The target is Topoisomerase I damage affected protein 2 from Harpellales, possibly a single domain of it.

Target sequence: MEDQIYKYLKAAVELSVGDGVYRYNKVNEIEKNILEYSLKKISNLNTKQKIIITCTIIQKDDKGLQMATSIHWDQSTDGTIKYVHETNTMIILVAAYWL

Starting antibody Fv, heavy chain then light chain: VH: EVKLHQSGAELVNPGASVKISCKAPGYNFIGIIMEWVKQRPGHGLEWIGEIDPFDGETNYNEKFKDKATFTADTSSNTAYMQLSSLTSDDSAVYYCAKWGFDYWGQGTTVTVSS VL: DIELTQSPSSMYASLGERVTITCKASQDIIFPVNWFQQKPGKSPKTLIYHASNLADGVPSRFSGSGSGQDYSLIISSLEFEDMGIYYCLQEGATSATFGGGTKLELK

Predicted starting complex, target first:
Amino acid sequence: MEDQIYKYLKAAVELSVGDGVYRYNKVNEIEKNILEYSLKKISNLNTKQKIIITCTIIQKDDKGLQMATSIHWDQSTDGTIKYVHETNTMIILVAAYWL
Amino acid sequence: EVKLHQSGAELVNPGASVKISCKAPGYNFIGIIMEWVKQRPGHGLEWIGEIDPFDGETNYNEKFKDKATFTADTSSNTAYMQLSSLTSDDSAVYYCAKWGFDYWGQGTTVTVSS
Amino acid sequence: DIELTQSPSSMYASLGERVTITCKASQDIIFPVNWFQQKPGKSPKTLIYHASNLADGVPSRFSGSGSGQDYSLIISSLEFEDMGIYYCLQEGATSATFGGGTKLELK
Repeated sequence: MEDQIYKYLKAAVELSVGDGVYRYNKVNEIEKNILEYSLKKISNLNTKQKIIITCTIIQKDDKGLQMATSIHWDQSTDGTIKYVHETNTMIILVAAYWL
Repeated sequence: EVKLHQSGAELVNPGASVKISCKAPGYNFIGIIMEWVKQRPGHGLEWIGEIDPFDGETNYNEKFKDKATFTADTSSNTAYMQLSSLTSDDSAVYYCAKWGFDYWGQGTTVTVSS
Repeated sequence: DIELTQSPSSMYASLGERVTITCKASQDIIFPVNWFQQKPGKSPKTLIYHASNLADGVPSRFSGSGSGQDYSLIISSLEFEDMGIYYCLQEGATSATFGGGTKLELK
């Protein structure tokens, strides 16, 4: 299941990124497409757990980005996975959480 | 911006099949889950089903499961819907749309003659 | 499958009136309802996505609200160009359902 969730996150980003250029007035459409595709495919895969998907798009600079996640509900069934996509001008981070 | 272009109107005999095409831009095609919708004259919209060109997954409305078949050809950037065993109830305008329904094709009128 | 009950099926309204169209799902839904407008001979046009978000190029007199099973489309002040048929849509992971439609006519 986790491998398939990763595959869908990766597909959602790669199918939505277009030419990979950061544009202030277009990144909301990229974000929307990533979230909708991911949620559709992952929710069909996992029907028993609550699903959260987040998408962060950052205009690329030299300062970097650090992100960490902590989960505390049921460690035997909880999970998280992320996919990071980098273009010349932007970084796209998409994460899935299941609780 | 997604532009969806459908094939032209069809006049067909009862019992025949018809194949409707929906062409999308090449750079977008594999990322478009293609939705199919029926609208009979004077009636509302009915969801027929969908196809994901990325993995070939299809989902059908149970009502249309034995009527419609979806395919997608990534080399021609075209999604297809085949309607089989046509009857007068199949006379309608058929639309393709991008999932989320923010972009629609122009519609294809199918007329089943008696 | 989820059923959508759209009300009213038709209505007459005067210019400048506030119009409310409702859409009720047969069970709680995770993906909020979308709203469409269709003019005669035209493809449907998206008005509202995810219950309350206005689509690009749609006049601000349109708004949407709702959660769970109950959703509404609101036209705050009816204009002549708003005549047509309105549909709600629910999308699931493997299915979708349109409401029956609401024909809006000028009184």

Structures and outcomes alike were computed by a prediction model, not measured in an assay. Residues are numbered sequentially along each chain shown.

## Step 1: heavy-chain Asp55Pro

The first swap replaced heavy-chain Asp55, in CDR-H2, with proline. In the starting design, which served as the first parent, this aspartate formed a salt bridge with target Lys41.

The variant ranked far worse than the parent, which was kept unchanged. The model did not settle on a reliable placement for it, so no new contacts can be described. A likely reason is the lost charge: proline has nothing to offer a lysine in place of the carboxylate.

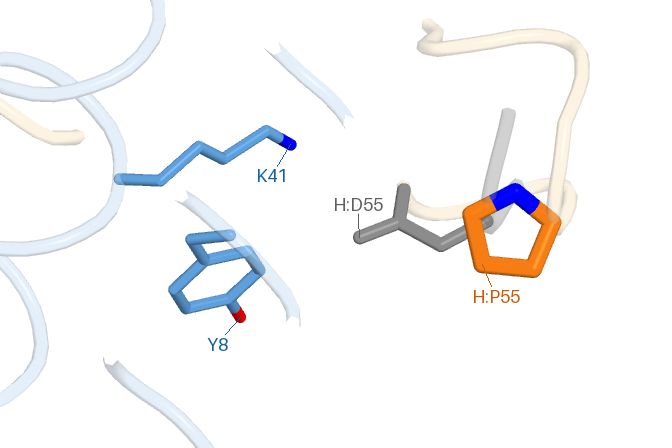
Heavy-chain Asp55Pro near target Tyr8 and Lys41, with the old side chain in gray, the new one in orange and the target's residues in blue. Only one of the repeated predictions is pictured each time, with dashes for its possible hydrogen bonds; the text counts only contacts that most of the models share.

## Step 2: heavy-chain Phe54Lys / light-chain Phe31Ile

Two swaps were made together on the same parent. Heavy-chain Phe54, in CDR-H2, packed on target Ala11 and Leu15; light-chain Phe31, in CDR-L1, packed on target Leu39. The first became lysine and the second isoleucine.

The pair was predicted to impair binding severely, and neither swap was carried forward. With no dependable model of the variant's interface, the contacts cannot show which change did the harm. Placing a charged lysine beside the nonpolar Ala11 and Leu15 probably contributed, but the step does not separate it from the loss of the light-chain aromatic ring.

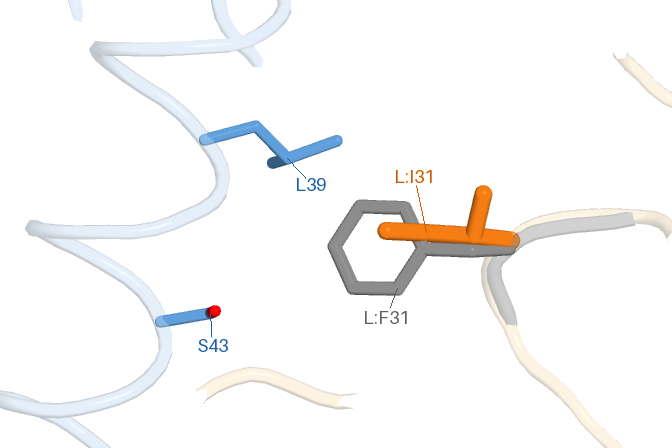
Light-chain Phe31Ile near target Leu39 and Ser43, with the variant laid onto the earlier design's pose.

## Step 3: heavy-chain Ile33Asn

Heavy-chain Ile33, in CDR-H1, packed on target Tyr37 and Lys40 in the parent. The swap put asparagine there, a side chain of similar size but polar.

By the model, the variant was much less likely to bind, and Ile33 stayed. Its pose was too uncertain for new contacts to be read. The result is consistent with a need for a nonpolar side chain against the ring of Tyr37 and the carbon chain of Lys40, a role asparagine fills poorly.

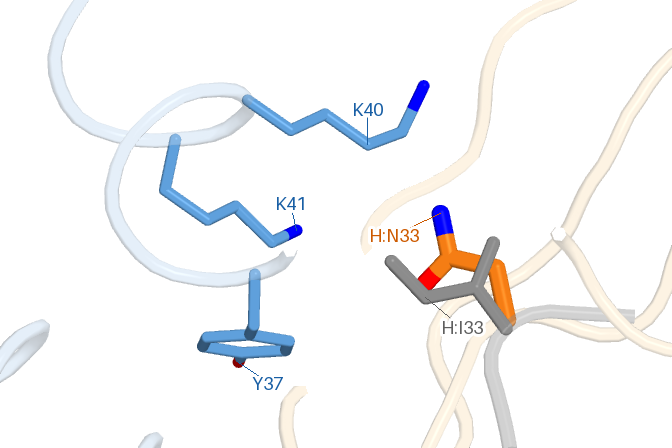
Heavy-chain Ile33Asn near target Tyr37, Lys40 and Lys41.

## Step 4: heavy-chain Gly31Pro / Asp52Ser

This step again combined two swaps. Heavy-chain Gly31, in CDR-H1, made only slight contact with target Leu15. Heavy-chain Asp52, in CDR-H2, did more, with a hydrogen bond to target Tyr37 and a salt bridge with target Lys41. They became proline and serine.

Together they scored below the parent, which passed unaltered to the next step. The interface was not modelled confidently enough to list replacement contacts. Serine carries no charge to pair with Lys41, which may explain part of the decline, but proline at position 31 could also have contributed.

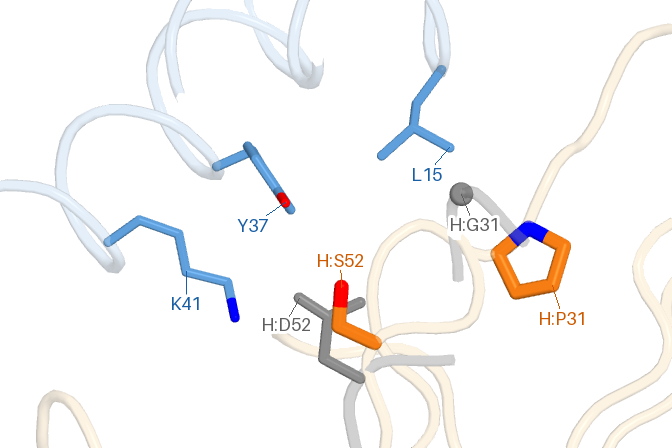
Heavy-chain Asp52Ser and Gly31Pro near target Leu15, Tyr37 and Lys41.

## Step 5: heavy-chain Phe54Ser

Heavy-chain Phe54 was changed again, this time alone and to serine. The parent's phenylalanine packed on target Ala11 and Leu15.

The swap was computed to be unfavorable, and the parent kept its phenylalanine. Here the model did show new contacts: Ser54 still packed on Leu15 and gained a hydrogen bond to target Tyr37, but contact with Ala11 was gone. The new hydrogen bond apparently did not make up for the nonpolar surface lost with the ring.

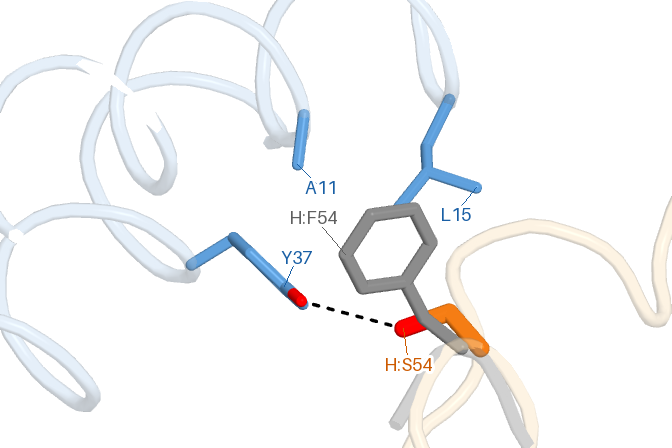
Heavy-chain Phe54Ser near target Ala11, Leu15 and Tyr37.

## Step 6: light-chain Thr94Leu

Light-chain Thr94, in CDR-L3, packed on target Asn44. Leucine, larger and fully nonpolar, took its place.

The variant ranked worse than the parent, so Thr94 remained. Leu94 still packed on Asn44, while light-chain His50 no longer packed on target Glu36. A greasy side chain probably gains little against a polar asparagine, though the contacts explain the result only in part.

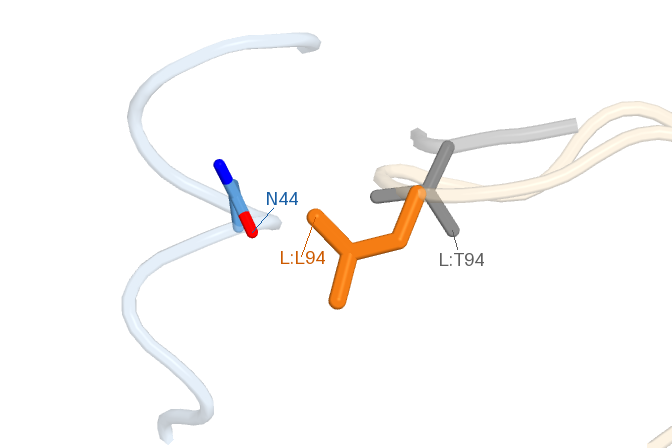
Light-chain Thr94Leu near target Asn44.

## Step 7: heavy-chain Asp52Val

Heavy-chain Asp52 was now tested without a companion swap. Its parent contacts were the hydrogen bond to target Tyr37 and the salt bridge with target Lys41. Valine is of comparable size but nonpolar.

Valine was predicted to impair binding by a large margin, and the aspartate was retained. No trustworthy arrangement emerged for the variant. Valine can make neither the salt bridge nor the side-chain hydrogen bond, and losing them is the likeliest cause.

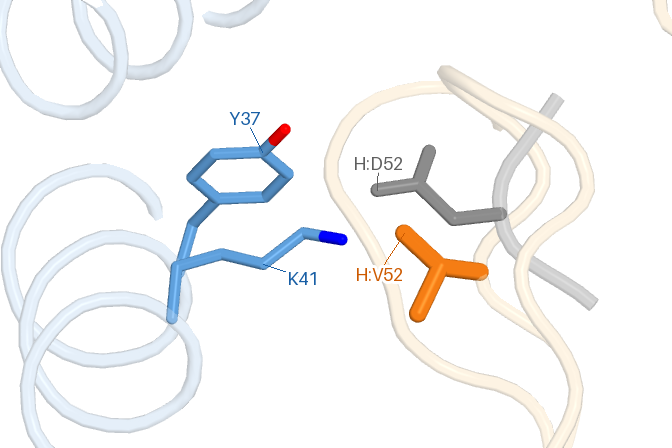
Heavy-chain Asp52Val near target Tyr37 and Lys41.

## Step 8: heavy-chain Glu50Thr

Heavy-chain Glu50, also in CDR-H2, formed a salt bridge with target Lys40. The swap to threonine shortened the side chain and removed its charge.

The model judged the variant less likely to bind, and Glu50 was kept. The variant's contacts could not be assigned with confidence. The outcome fits the loss of a negative partner for Lys40, since threonine is polar but neutral.

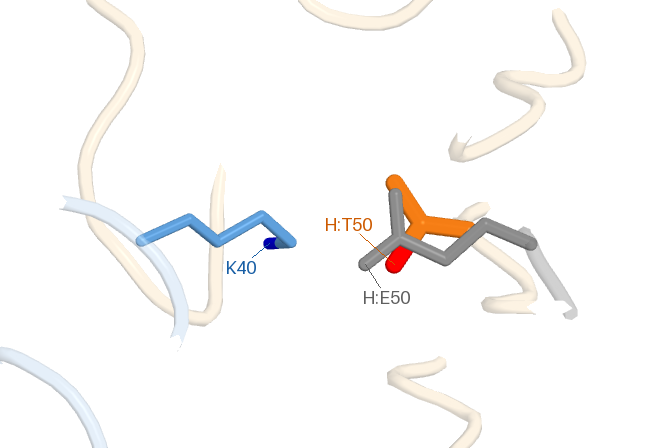
Heavy-chain Glu50Thr near target Lys40.

## Step 9: light-chain His50Tyr / Ala93Asp

Two light-chain swaps were made together. His50, in CDR-L2, hydrogen-bonded to target Glu36 and packed on it. Ala93, in CDR-L3, made a backbone hydrogen bond to target Lys40 and packed on target Asn44. They became tyrosine and aspartate.

The double variant scored about level with the parent, and neither swap was adopted. All of these contacts reappeared: Tyr50 kept both interactions with Glu36, and Asp93 kept its backbone hydrogen bond and its packing. That continuity may explain the small effect, although opposing effects from the two swaps cannot be excluded.

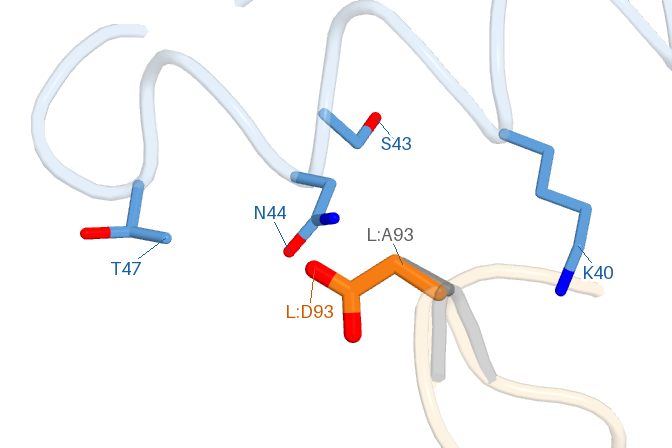
Light-chain Ala93Asp near target Lys40, Ser43, Asn44 and Thr47.

## Step 10: heavy-chain Trp99Tyr / light-chain Thr94Gly

Heavy-chain Trp99, in CDR-H3, packed on target Glu36, Tyr37 and Lys40. Light-chain Thr94 packed on target Asn44. The swaps introduced a smaller aromatic residue at the first position and removed the side chain at the second.

This pair ranked better than the parent, and both swaps were carried forward. Tyr99 packed on Glu36 and Lys40 but no longer on Tyr37, while Gly94 made a backbone hydrogen bond to Asn44. Elsewhere, heavy-chain Glu57 lost a hydrogen bond to Asn44 and light-chain Ala93 lost its backbone hydrogen bond to Lys40. With losses on this scale, the contact list does not account for the gain, nor does it show which swap mattered more.

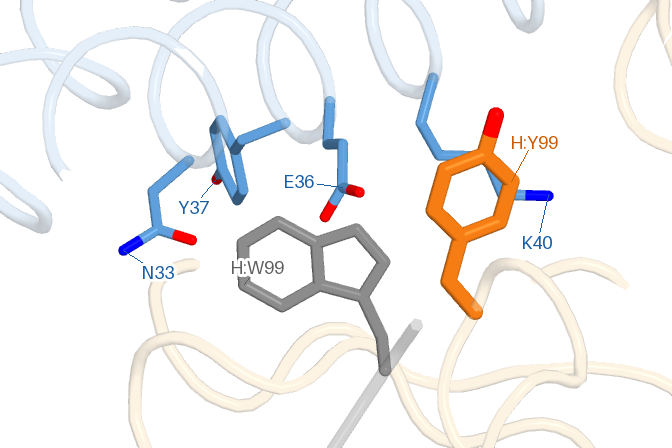
Heavy-chain Trp99Tyr near target Asn33, Glu36, Tyr37 and Lys40.

## Step 11: heavy-chain Phe54Leu

On the new parent, with Tyr99 and Gly94 in place, heavy-chain Phe54 still packed on target Ala11 and Leu15. Leucine kept the nonpolar character but not the aromatic ring.

The swap scored below the parent and was dropped. Leu54 made only marginal contact with Ala11, Leu15 and Tyr37. Heavy-chain Asp102 gained a salt bridge with target Lys32, but heavy-chain Lys98 now sat close to that same lysine, with like charge. Leucine's smaller surface probably filled the site less well than phenylalanine.

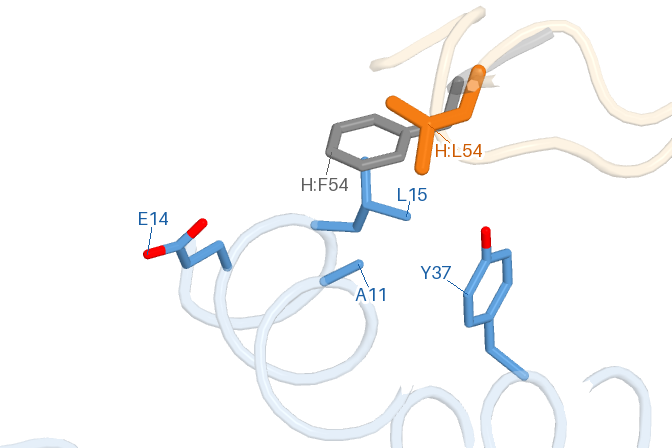
Heavy-chain Phe54Leu near target Ala11, Glu14, Leu15 and Tyr37.

## Step 12: heavy-chain Asp52Glu

Heavy-chain Asp52 hydrogen-bonded to target Tyr37, packed on Tyr37 and Lys41, and formed a salt bridge with Lys41. Glutamate has the same charge on a side chain one carbon longer.

Even this conservative swap was computed to be highly unfavorable, so aspartate stayed. The variant gave no interpretable set of contacts. Since the charge was preserved, the extra length is the likelier problem: the site seems to require a short acid.

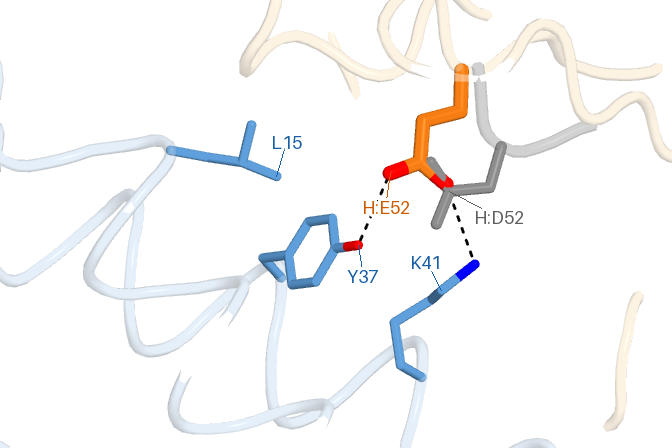
Heavy-chain Asp52Glu near target Leu15, Tyr37 and Lys41.

## Step 13: light-chain Ile30Gln

Light-chain Ile30, in CDR-L1, lay at the margin of the interface, with faint contact to target Thr47. The swap gave it a longer, polar side chain.

The model separated variant and parent by next to nothing, and Ile30 was retained. Gln30 made equally faint contact, now with target Ser43. A residue that contributes little before and after a swap would be expected to matter little.

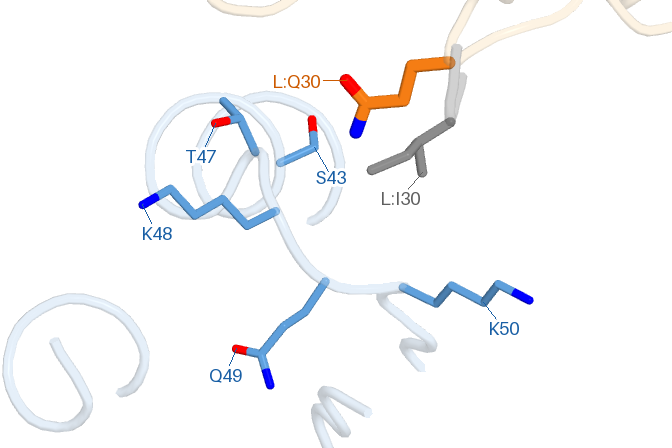
Light-chain Ile30Gln near target Ser43, Thr47, Lys48, Gln49 and Lys50.

## Step 14: heavy-chain Asp55Arg

Heavy-chain Asp55 still formed its salt bridge with target Lys41. Arginine reversed the charge at this position.

The variant ranked far below the parent, which kept its aspartate. Its binding mode was left unresolved. Arginine would put positive charge near Lys41, where repulsion is the expected result.

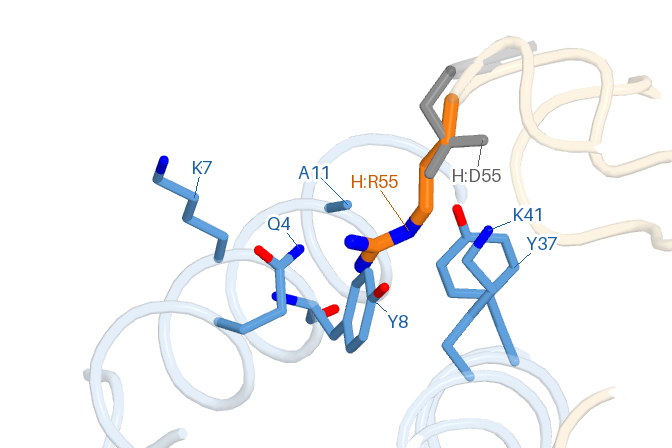
Heavy-chain Asp55Arg near target Gln4, Lys7, Tyr8, Ala11, Tyr37 and Lys41, with the variant laid onto the earlier design's pose.

## Step 15: heavy-chain Tyr99Arg

Heavy-chain Tyr99, inherited from the earlier double swap, packed on target Glu36 and Lys40. Here it was exchanged for arginine.

Binding was predicted to suffer greatly, and Tyr99 was kept. The model offered no firm placement for the variant. Arginine could in principle attract Glu36, but it also brings positive charge towards Lys40 and gives up the aromatic ring, which may be why it fared so poorly.

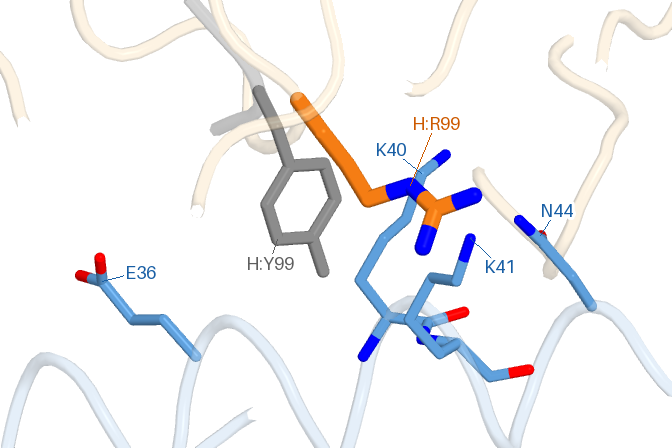
Heavy-chain Tyr99Arg near target Glu36, Lys40, Lys41 and Asn44, with the variant laid onto the earlier design's pose.

## Step 16: light-chain Ala93Gly

In the current parent, light-chain Ala93 made a backbone-to-backbone hydrogen bond with target Ser43 and packed on target Asn46. Glycine removed its methyl group.

The variant scored above the parent, and Gly93 was carried forward. The hydrogen bond with Ser43 survived, while the packing on Asn46 disappeared. The listed contacts therefore do not explain the gain; slightly more room beside the target is one possibility.

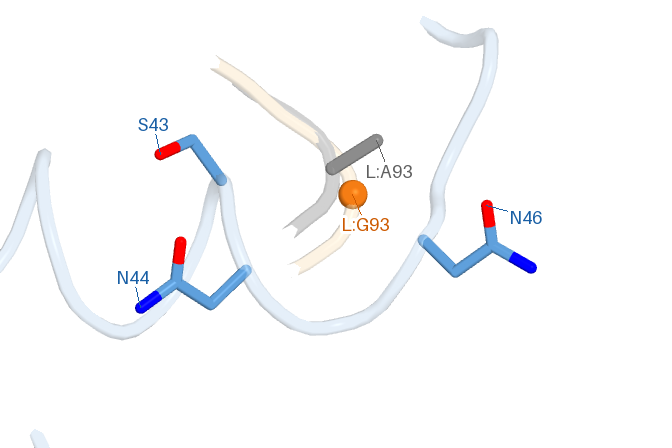
Light-chain Ala93Gly near target Ser43, Asn44 and Asn46.

## Step 17: heavy-chain Ile32His

Heavy-chain Ile32, in CDR-H1, had no lasting contact with the target. Histidine replaced it on the parent carrying Tyr99, Gly94 and Gly93.

The swap was predicted to improve binding, and His32 joined the design. It hydrogen-bonded to target Glu36, and heavy-chain Asn28 gained a hydrogen bond to the backbone of target Leu15. In exchange, heavy-chain Ile33 lost its packing on Tyr37 and heavy-chain Glu57 lost a hydrogen bond to Tyr8. A polar partner for Glu36, where isoleucine had offered none, is the most plausible benefit.

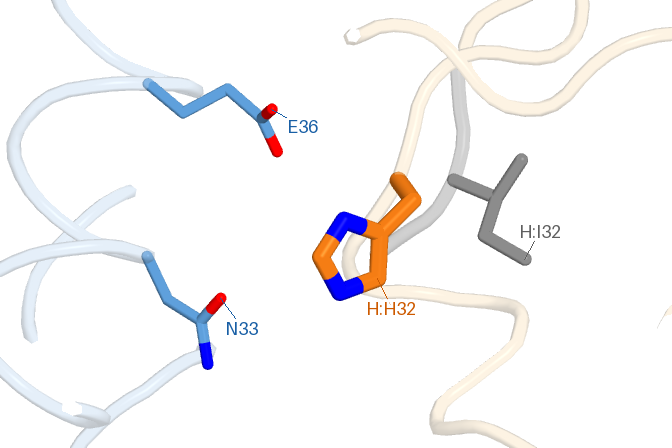
Heavy-chain Ile32His near target Asn33 and Glu36.

## The final design

The last variant was the best overall and ranked far better than the starting design. It combined heavy-chain Ile32His and Trp99Tyr with light-chain Ala93Gly and Thr94Gly.

Final antibody Fv, heavy chain then light chain: VH: EVKLHQSGAELVNPGASVKISCKAPGYNFIGHIMEWVKQRPGHGLEWIGEIDPFDGETNYNEKFKDKATFTADTSSNTAYMQLSSLTSDDSAVYYCAKYGFDYWGQGTTVTVSS VL: DIELTQSPSSMYASLGERVTITCKASQDIIFPVNWFQQKPGKSPKTLIYHASNLADGVPSRFSGSGSGQDYSLIISSLEFEDMGIYYCLQEGGGSATFGGGTKLELK

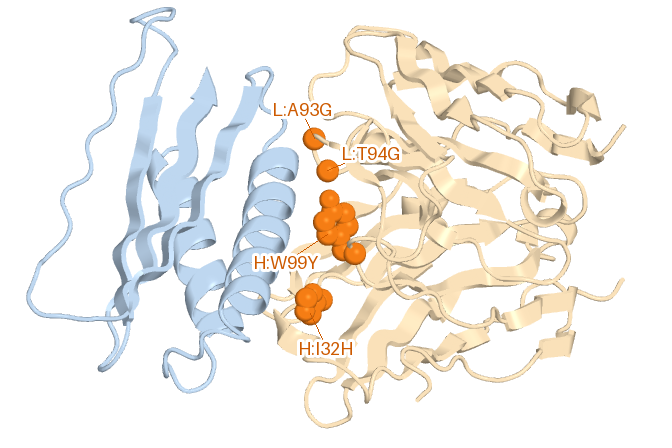
The whole final complex, with the target in pale blue, the binder in pale orange and the side chains that differ from the start as orange spheres.

## What this target wants from a binder

The predictions favor a heavy chain that meets the target's lysines with acids. Asp52 and Asp55 faced Lys41, and Glu50 faced Lys40. Every replacement tried at these positions fared worse, though the serine at 52 was tested only alongside Gly31Pro. Position 52 appears to need aspartate specifically, since glutamate failed there too.

Between these charges, the predictions favor nonpolar contact. Phenylalanine at heavy-chain 54 suited Ala11 and Leu15 better than serine or leucine, and the lysine variant also did badly, though in a paired step. Isoleucine at heavy-chain 33 was much preferred to asparagine. At heavy-chain 99, tyrosine was strongly favored over arginine; its advantage over tryptophan is less certain, because that swap came with Thr94Gly.

Histidine at heavy-chain 32 gave Glu36 a polar partner. In CDR-L3, small residues looked best: glycine at 93 improved on alanine, and leucine at 94 was worse than threonine, while glycine at 94 was tested only in a pair. Light-chain position 30 tolerated change, and position 50 may as well.

The things to avoid are lost or reversed charge opposite Lys40 and Lys41, polar or undersized side chains where Ile33 and Phe54 pack, and added bulk at light-chain position 94.